# Nanobody variants against a PilZ domain protein

A tyrosine on one strand of the target, a PilZ domain protein from Syntrophotalea carbinolica, meets three side chains of the starting nanobody at once. All structures and effects described here come from computational prediction, and none has been confirmed by experiment.

Target sequence: MTTETLSRTSMRRRYLSCPLLVVHQSRPSDSCVFFGYARNISRGGLYISTVNPREPGSRFDLEIPIPPLGRYVTCLCEVIWKRDFSHNSPYDPGMGMRFIDLDEETAQAIDAWVLENEV

Starting nanobody: QVQLQESGGGLVQPGGSLRLSCAASGRISIQDAMSWFRQAPGKEREFVATAIGLFDRTFYADSVQGRFTVSRDNAKNTVYLQMNSLKPEDTAVYYCAILKPYSRGGEAAYWGQGTQVTVSS

Here is the predicted structure of the unmutated complex.
Amino acid sequence: MTTETLSRTSMRRRYLSCPLLVVHQSRPSDSCVFFGYARNISRGGLYISTVNPREPGSRFDLEIPIPPLGRYVTCLCEVIWKRDFSHNSPYDPGMGMRFIDLDEETAQAIDAWVLENEV
Amino acid sequence: QVQLQESGGGLVQPGGSLRLSCAASGRISIQDAMSWFRQAPGKEREFVATAIGLFDRTFYADSVQGRFTVSRDNAKNTVYLQMNSLKPEDTAVYYCAILKPYSRGGEAAYWGQGTQVTVSS
């Protein structure tokens, strides 16, 4: 699979009918834990619903549950876009994030998982 | 609707141990997080530990890592916090909280009343 082909495939996303809890805990001294819910996922990134979206360009480690692997994985992620809370908006706040250092085993597992729902 | 009841707080000497419990009435799923927070006087509430049913995953604040252990009993809808090697800095009201998927607020869906832990000689 070429880099261009993989990029186009990574734009495909699996919608999560049961949102998955994502945890942010920066290391080693962070006493704060960010909680958000992944609403969709691809090998290239995820969308997290949260009332406290971070600024585009921000990078931090996320603990992400990967059901086909049966475990949480740690991945450095970068915020690509955000949607702030707005009193006049029907849309939930959140942020789109890309994976920076996702291991290949996890990426392949997500790809297979996404393709299971291609019909 | 979920109601939370903490118990097990008290007065203990430095180096001592306590075990907190929090029983939930109502529906708790494996996707929910059952978490502990604490608040000392004049300070903001801070995260302590969480137990997520999915994959039996736990997370801890750095300040308690290695000293505290969170666990949950899904049959009893109860989360526990075993606190060992307690320090005066652990003195706070400890709150149980439930985080559920897809909340517009993005915060914990339910909070308990809190239980006081005091570490003093």

Numbering is sequential along each chain and follows no antibody scheme. That tyrosine, Tyr72, contacts the binder's CDR2 residues Phe55, Arg57 and Phe59, and Arg57 also forms a salt bridge with target Glu63. The binder's CDR3 lies against target Pro19, Phe35 and Tyr37. Each candidate is compared with the baseline, the best design up to that point.

## 1. Y102W

Binder Tyr102, in CDR3, only grazes target Tyr37 and Arg39. The change to tryptophan is predicted to be harmful. The candidate has no reliable pose, so it is unclear whether the larger ring or the missing hydroxyl is responsible.

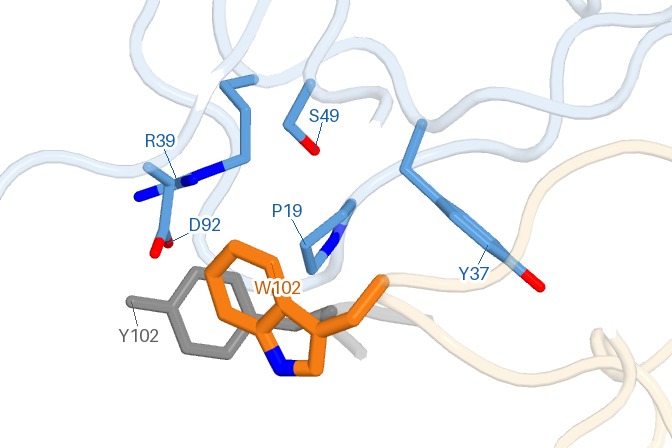
Y102W overlaid on the baseline pose near target Pro19, Tyr37 and Arg39, with the old side chain gray, the new one orange and target residues blue. Dashes in these pictures mark polar contacts in a single prediction; a bond that most other predictions lack is treated as absent in the text.

## 2. R104D and G105T

In CDR3, Arg104 lightly contacts target Val51 and Asp92, and Gly105 brushes Val51. This candidate is a much poorer predicted binder, and its placement is uncertain. An aspartate could repel Asp92 and a threonine could crowd Val51, but the two effects cannot be separated.

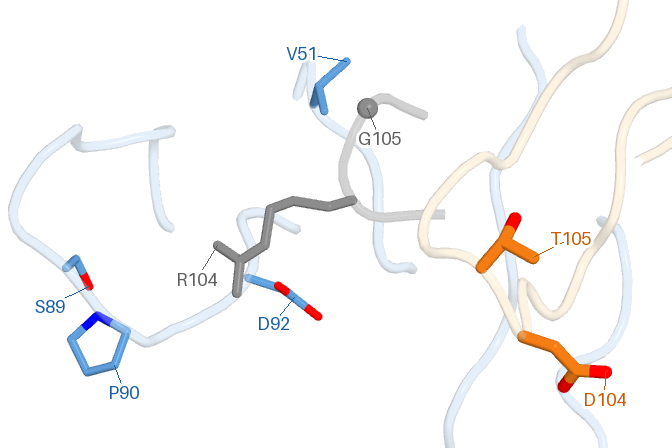
R104D and G105T overlaid on the baseline pose near target Val51 and Asp92.

## 3. S35N and F55L

Ser35 in CDR1 has no stable target contact, whereas Phe55 in CDR2 rests against target Pro65, Ile66, Gly70, Arg71 and Tyr72. Together the changes are computed to be unfavorable. The binder adopts a different pose, with Leu55 on target Leu21 and Asn35 skimming Phe35 and Val51. Losing the ring's broad contact is a plausible cause, though Asn35 may contribute.

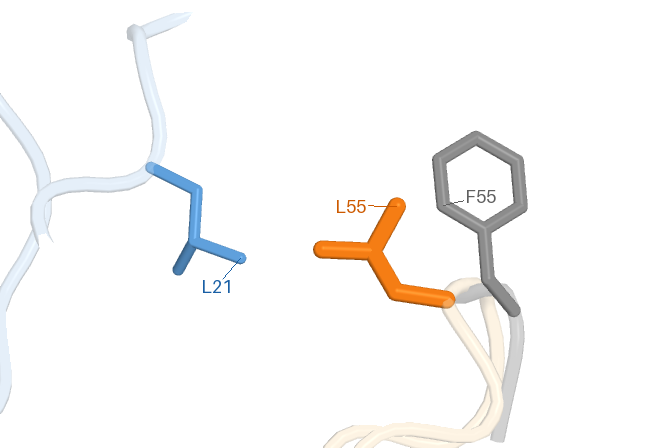
F55L beside target Leu21, with the old binder overlaid on the new pose.

## 4. G105A

Gly105 makes only marginal contact with target Val51. Adding a single methyl group is predicted to be strongly deleterious, and no dependable pose emerges. The loop may need a backbone conformation that glycine adopts easily, or there may be no room for a side chain.

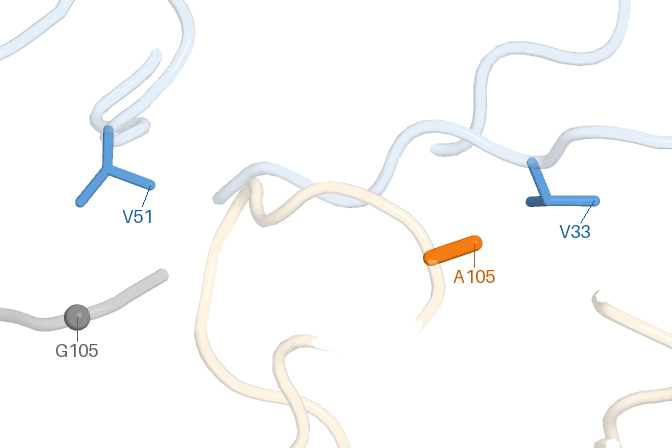
G105A overlaid on the baseline pose near target Val33 and Val51.

## 5. R104L and G105S

Arg104 sits at the edge of target Val51 and Asp92, with Gly105 just reaching Val51. The leucine and serine pair gives a far poorer predicted binder. Its pose is unresolved. Since alanine at 105 has a large effect alone, losing the glycine may be explanation enough, and the role of Arg104 stays open.

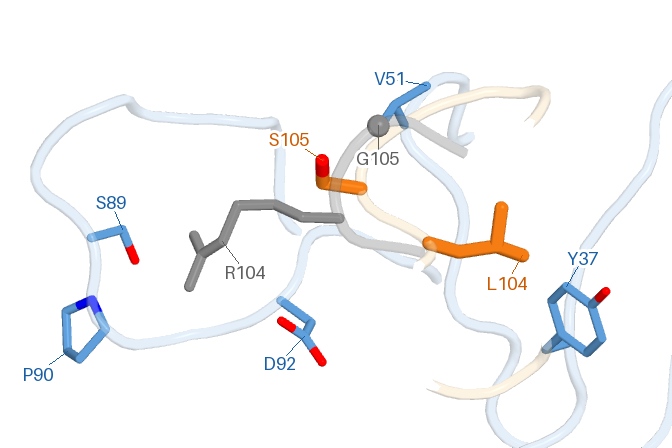
R104L and G105S with target Tyr37, Val51 and Asp92.

## 6. P101R

Pro101 in CDR3 nestles against target Pro19 and Tyr37. Arginine here is predicted to be deleterious. It touches the same two residues, but the backbone hydrogen bond from neighboring Lys100 to Tyr37 disappears. Proline's ring probably helps hold this stretch of the loop in shape.

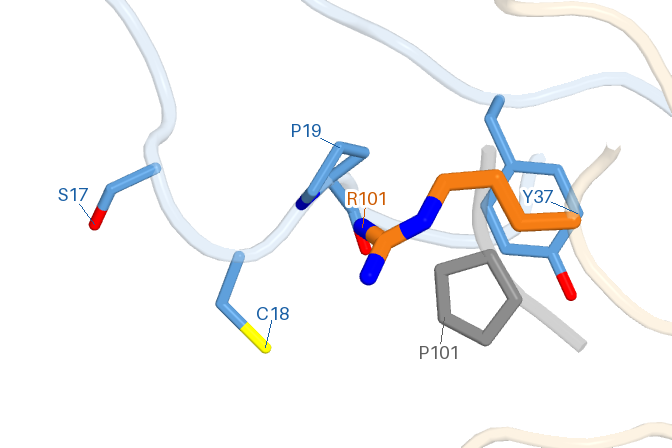
P101R with target Pro19 and Tyr37.

## 7. F59L and P101R

Phe59 in CDR2 covers target Val23, Glu63 and Tyr72, while Pro101 meets Pro19 and Tyr37. The combination is computed to be highly unfavorable, and the binder cannot be placed with confidence. The penalty exceeds that of P101R alone, suggesting that leucine fills the space beside Tyr72 less well than an aromatic ring.

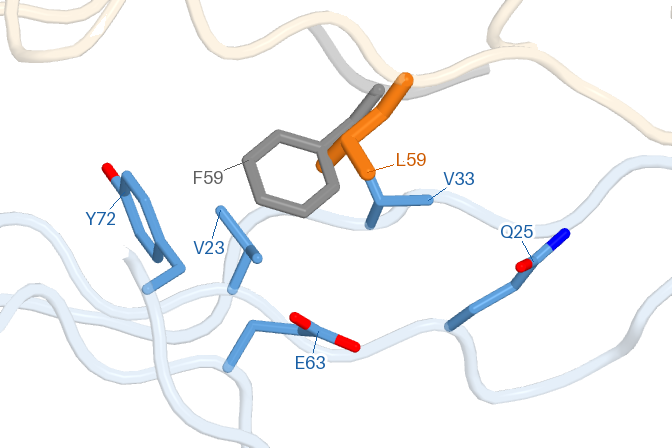
F59L with target Val23, Glu63 and Tyr72.

## 8. P101V and G105V

These CDR3 changes replace the proline that lies on target Pro19 and Tyr37 and the glycine that skirts Val51. The predicted effect is very harmful. No trustworthy pose is obtained. Valine matches neither proline's rigidity nor glycine's freedom, so either change could distort the loop.

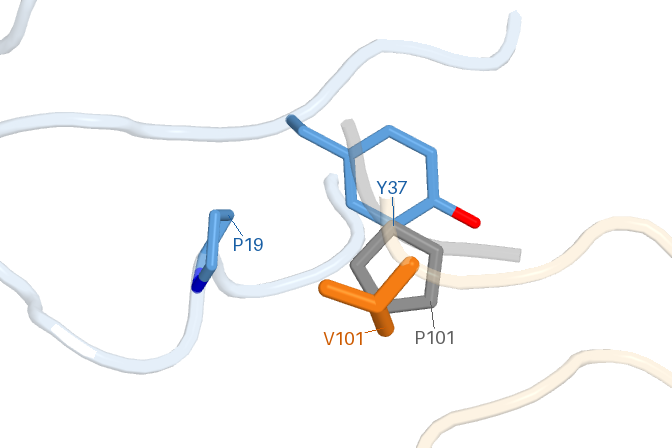
P101V overlaid on the baseline pose near target Pro19 and Tyr37.

## 9. G105P and G106P

The adjacent CDR3 glycines make faint contacts, Gly105 with target Val51 and Gly106 with target Phe35. With two prolines, the nanobody is a much poorer predicted binder. Its orientation is undetermined. Proline restricts the backbone and lacks an amide hydrogen, which likely suits this flexible segment badly.

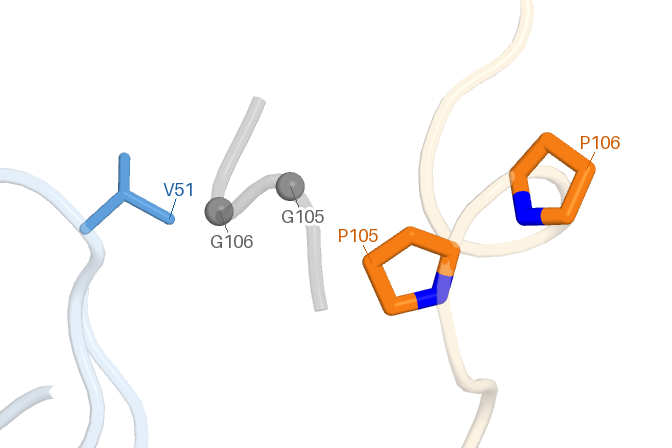
G105P and G106P overlaid on the baseline pose near target Val51.

## 10. E107Q

Glu107 in CDR3 has no consistent contact with the target. Its neutral counterpart, glutamine, is predicted to be beneficial, and this candidate becomes the baseline.

Gln107 lies against target Tyr37, and binder framework residues Ala61, Asp62 and Ser63 gain contacts with target Asp30. Two interactions are lost: binder Phe47 with target Phe35, and the Lys100 backbone hydrogen bond to Tyr37. An uncharged amide is probably easier to settle against an aromatic ring than a carboxylate, which is costly to strip of water.

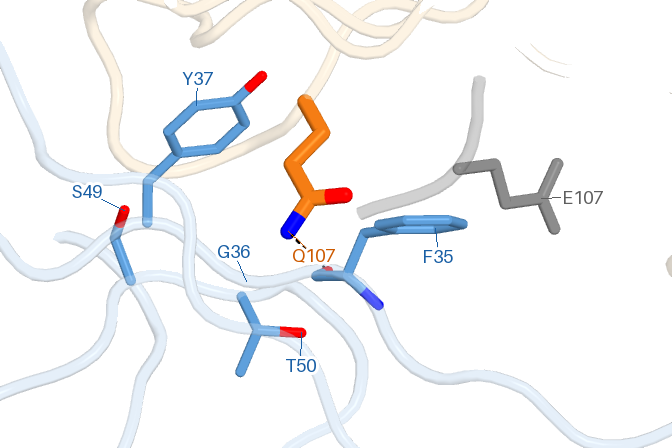
E107Q with target Phe35, Tyr37 and Ser49, the old binder overlaid on the new pose.

## 11. I52V

Ile52 in CDR2 leans on target Leu21. Shortening it to valine yields a better predicted binder, which is carried forward with Gln107. Val52 keeps the Leu21 contact. The smaller side chain may fit more comfortably, but the contacts themselves do not explain the gain.

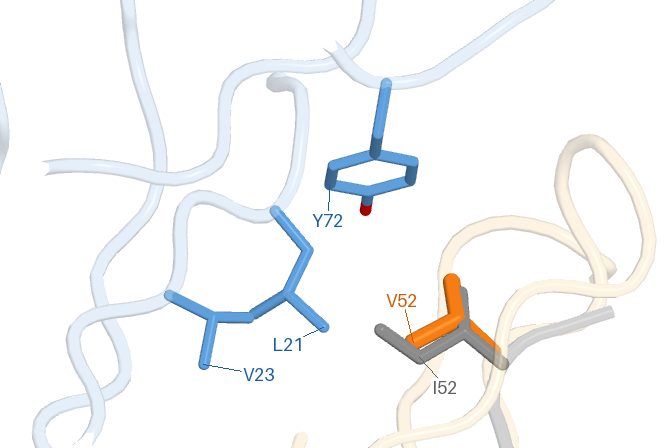
I52V with target Leu21, Val23 and Tyr72.

## 12. G106M

In the current baseline, Gly106 of CDR3 just reaches target Tyr37. Methionine is computed to be unfavorable.

The pose shifts and Met106 contacts target Phe85. Binder Arg104 loses both its own contact with Phe85 and its hydrogen bond to the Tyr91 backbone, while Gly105 loses a backbone hydrogen bond with target Val51. The added side chain appears to displace its neighbors, trading several interactions for one.

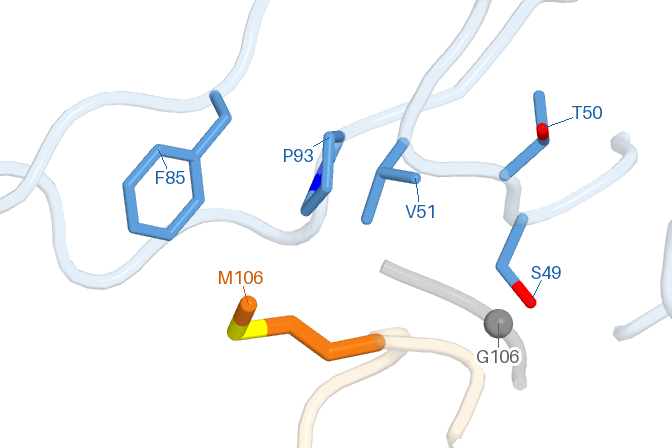
G106M with target Val51, Phe85 and Pro93.

## 13. S103R and A109R

Both positions are in CDR3, where Ser103 grazes target Asp92 and Ala109 makes no lasting contact. The two arginines are predicted to be helpful, and both join the baseline.

Arg103 has no stable partner and Arg109 only brushes target Phe34, while binder Leu54 gains a contact with target Leu20. Added positive charge might complement the site's acidic residues, but the contacts offer little explanation, and neither change can be credited alone.

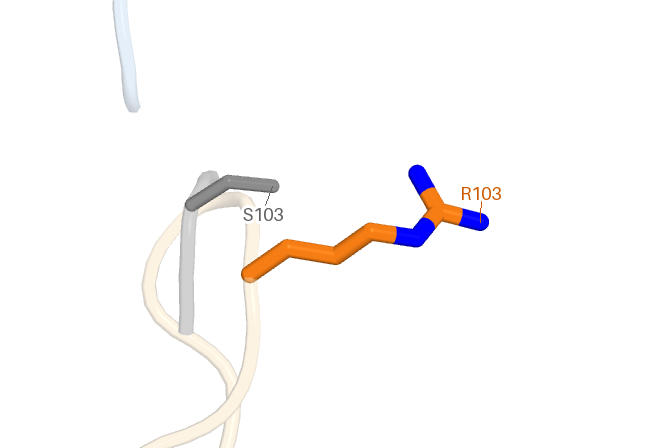
S103R, with no target residue close enough to be drawn.

## 14. L54E

Leu54 in CDR2 now rests on target Leu20. The change to glutamate is predicted to be severely deleterious, leaving no credible pose. A likely reason is that it replaces a hydrophobic contact with a charge that Leu20 cannot stabilize.

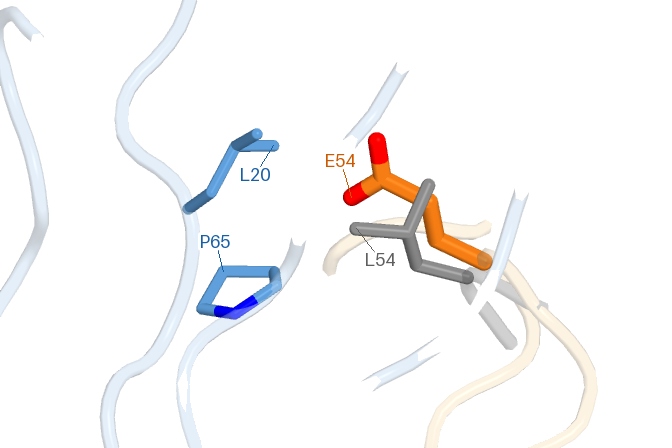
L54E overlaid on the baseline pose near target Leu20 and Pro65.

## 15. F55L

Phe55 spans target Pro65, Ile66, Pro67, Gly70, Arg71 and Tyr72 in this baseline. Leucine, now introduced alone, makes a far poorer predicted binder.

Leu55 retains only Gly70, Arg71 and Tyr72. Elsewhere, binder Leu54 leaves Leu20, Arg104 leaves Phe85, and Gln107 loses a hydrogen bond to Tyr37. As candidate 3 also suggests, hydrophobicity alone seems insufficient here, and the broad ring may steady the whole interface.

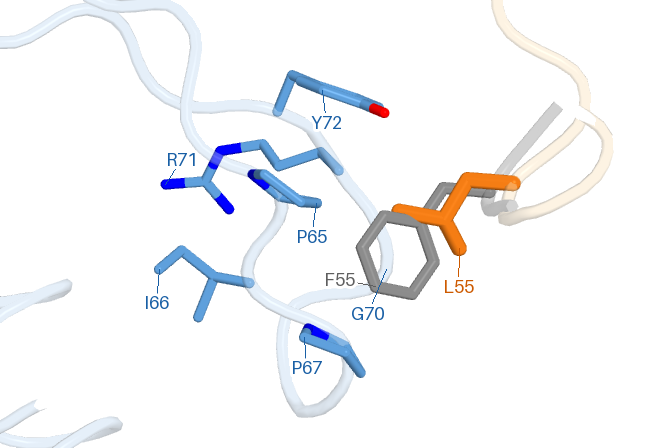
F55L with target Pro65, Ile66, Pro67, Gly70, Arg71 and Tyr72.

## 16. V52H

Val52 is now in light contact with target Leu21 and Tyr72. Histidine at this CDR2 position is computed to be strongly unfavorable.

His52 presses on Leu21 and hydrogen bonds to Tyr72, but the pose moves. Binder Leu54 loses Leu20, and Arg104 loses Phe85 and the Tyr91 backbone. Taken with the preference for valine over isoleucine, this suggests a tight space where extra bulk costs more than a hydrogen bond repays.

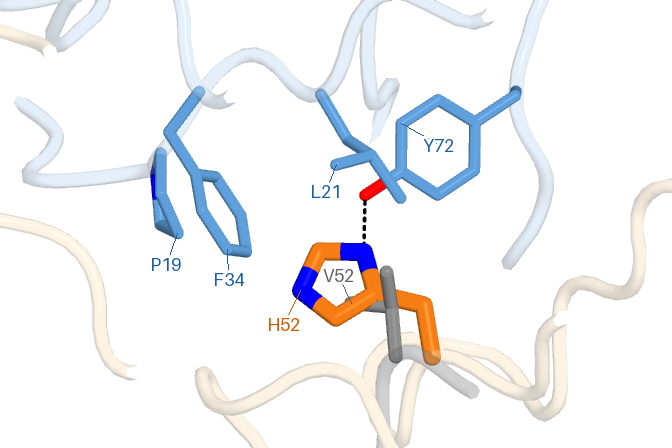
V52H with target Leu21, Phe34 and Tyr72.

## 17. A33P and K100R

Ala33 in CDR1 skims target Leu21, and Lys100 in CDR3 skims target Tyr37. The pair of changes is predicted to be very harmful.

Pro33 contacts target Leu21 and Phe34, while Arg100 remains marginal at Tyr37. Binder Gln31 gains hydrogen bonds to the Pro19 and Leu21 backbones and touches Leu20. However, binder Leu54, Phe59 and Pro101 lose target Leu20, Tyr72 and Pro19, respectively. The new CDR1 contacts seem to come at the expense of more valuable ones, though the responsible change is not isolated.

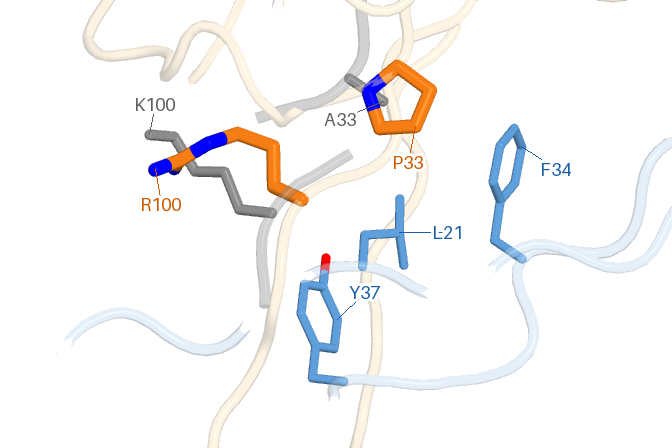
A33P and K100R with target Leu21, Phe34 and Tyr37.

## The resulting design

The best design is candidate 13, which carries I52V, S103R, E107Q and A109R. It is a far better predicted binder than the starting nanobody, and its interface is modelled with confidence.

Final sequence: QVQLQESGGGLVQPGGSLRLSCAASGRISIQDAMSWFRQAPGKEREFVATAVGLFDRTFYADSVQGRFTVSRDNAKNTVYLQMNSLKPEDTAVYYCAILKPYRRGGQARYWGQGTQVTVSS

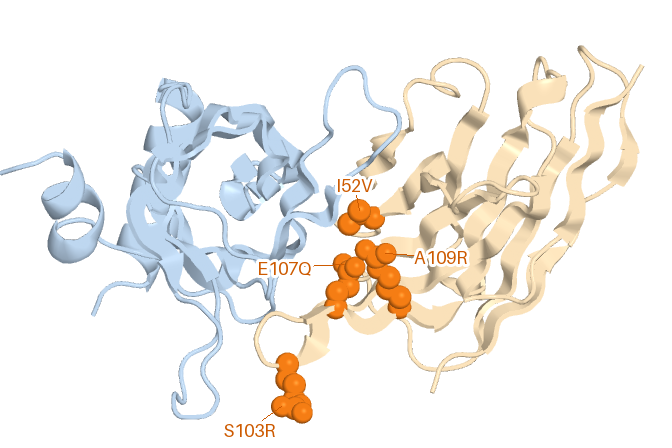
The final complex, with the target pale blue, the binder pale orange and side chains that differ from the start as orange spheres.

## What the target wants from a binder

In CDR2, the predictions favor aromatic rings at 55 and 59 around target Tyr72, a hydrophobic Leu54 against Leu20, and a small aliphatic residue at 52 beside Leu21. Arg57 forms a salt bridge with target Glu63, and binder Phe47, Thr50 and Leu99 gather on target Phe34, although none of these four positions is varied.

In CDR3, they favor Pro101 against target Pro19 and Tyr37, tyrosine over tryptophan at 102, and a neutral Gln107 that hydrogen bonds to Tyr37. Glycines are preferred at 105, whose backbone pairs with target Val51, and at 106. Arg104 reaches target Phe85, the Ser89 and Tyr91 backbones and the charge of Asp92, but it is never changed alone. Arginines at 103 and 109 are favored as a pair.

The predictions argue against any tested side chain at 105, bulk at 52 or 106, a negative charge at 54 or 107, and leucine in place of the CDR2 rings. They also disfavor new contacts that pull the binder away from target Leu20, Tyr72 or Phe85.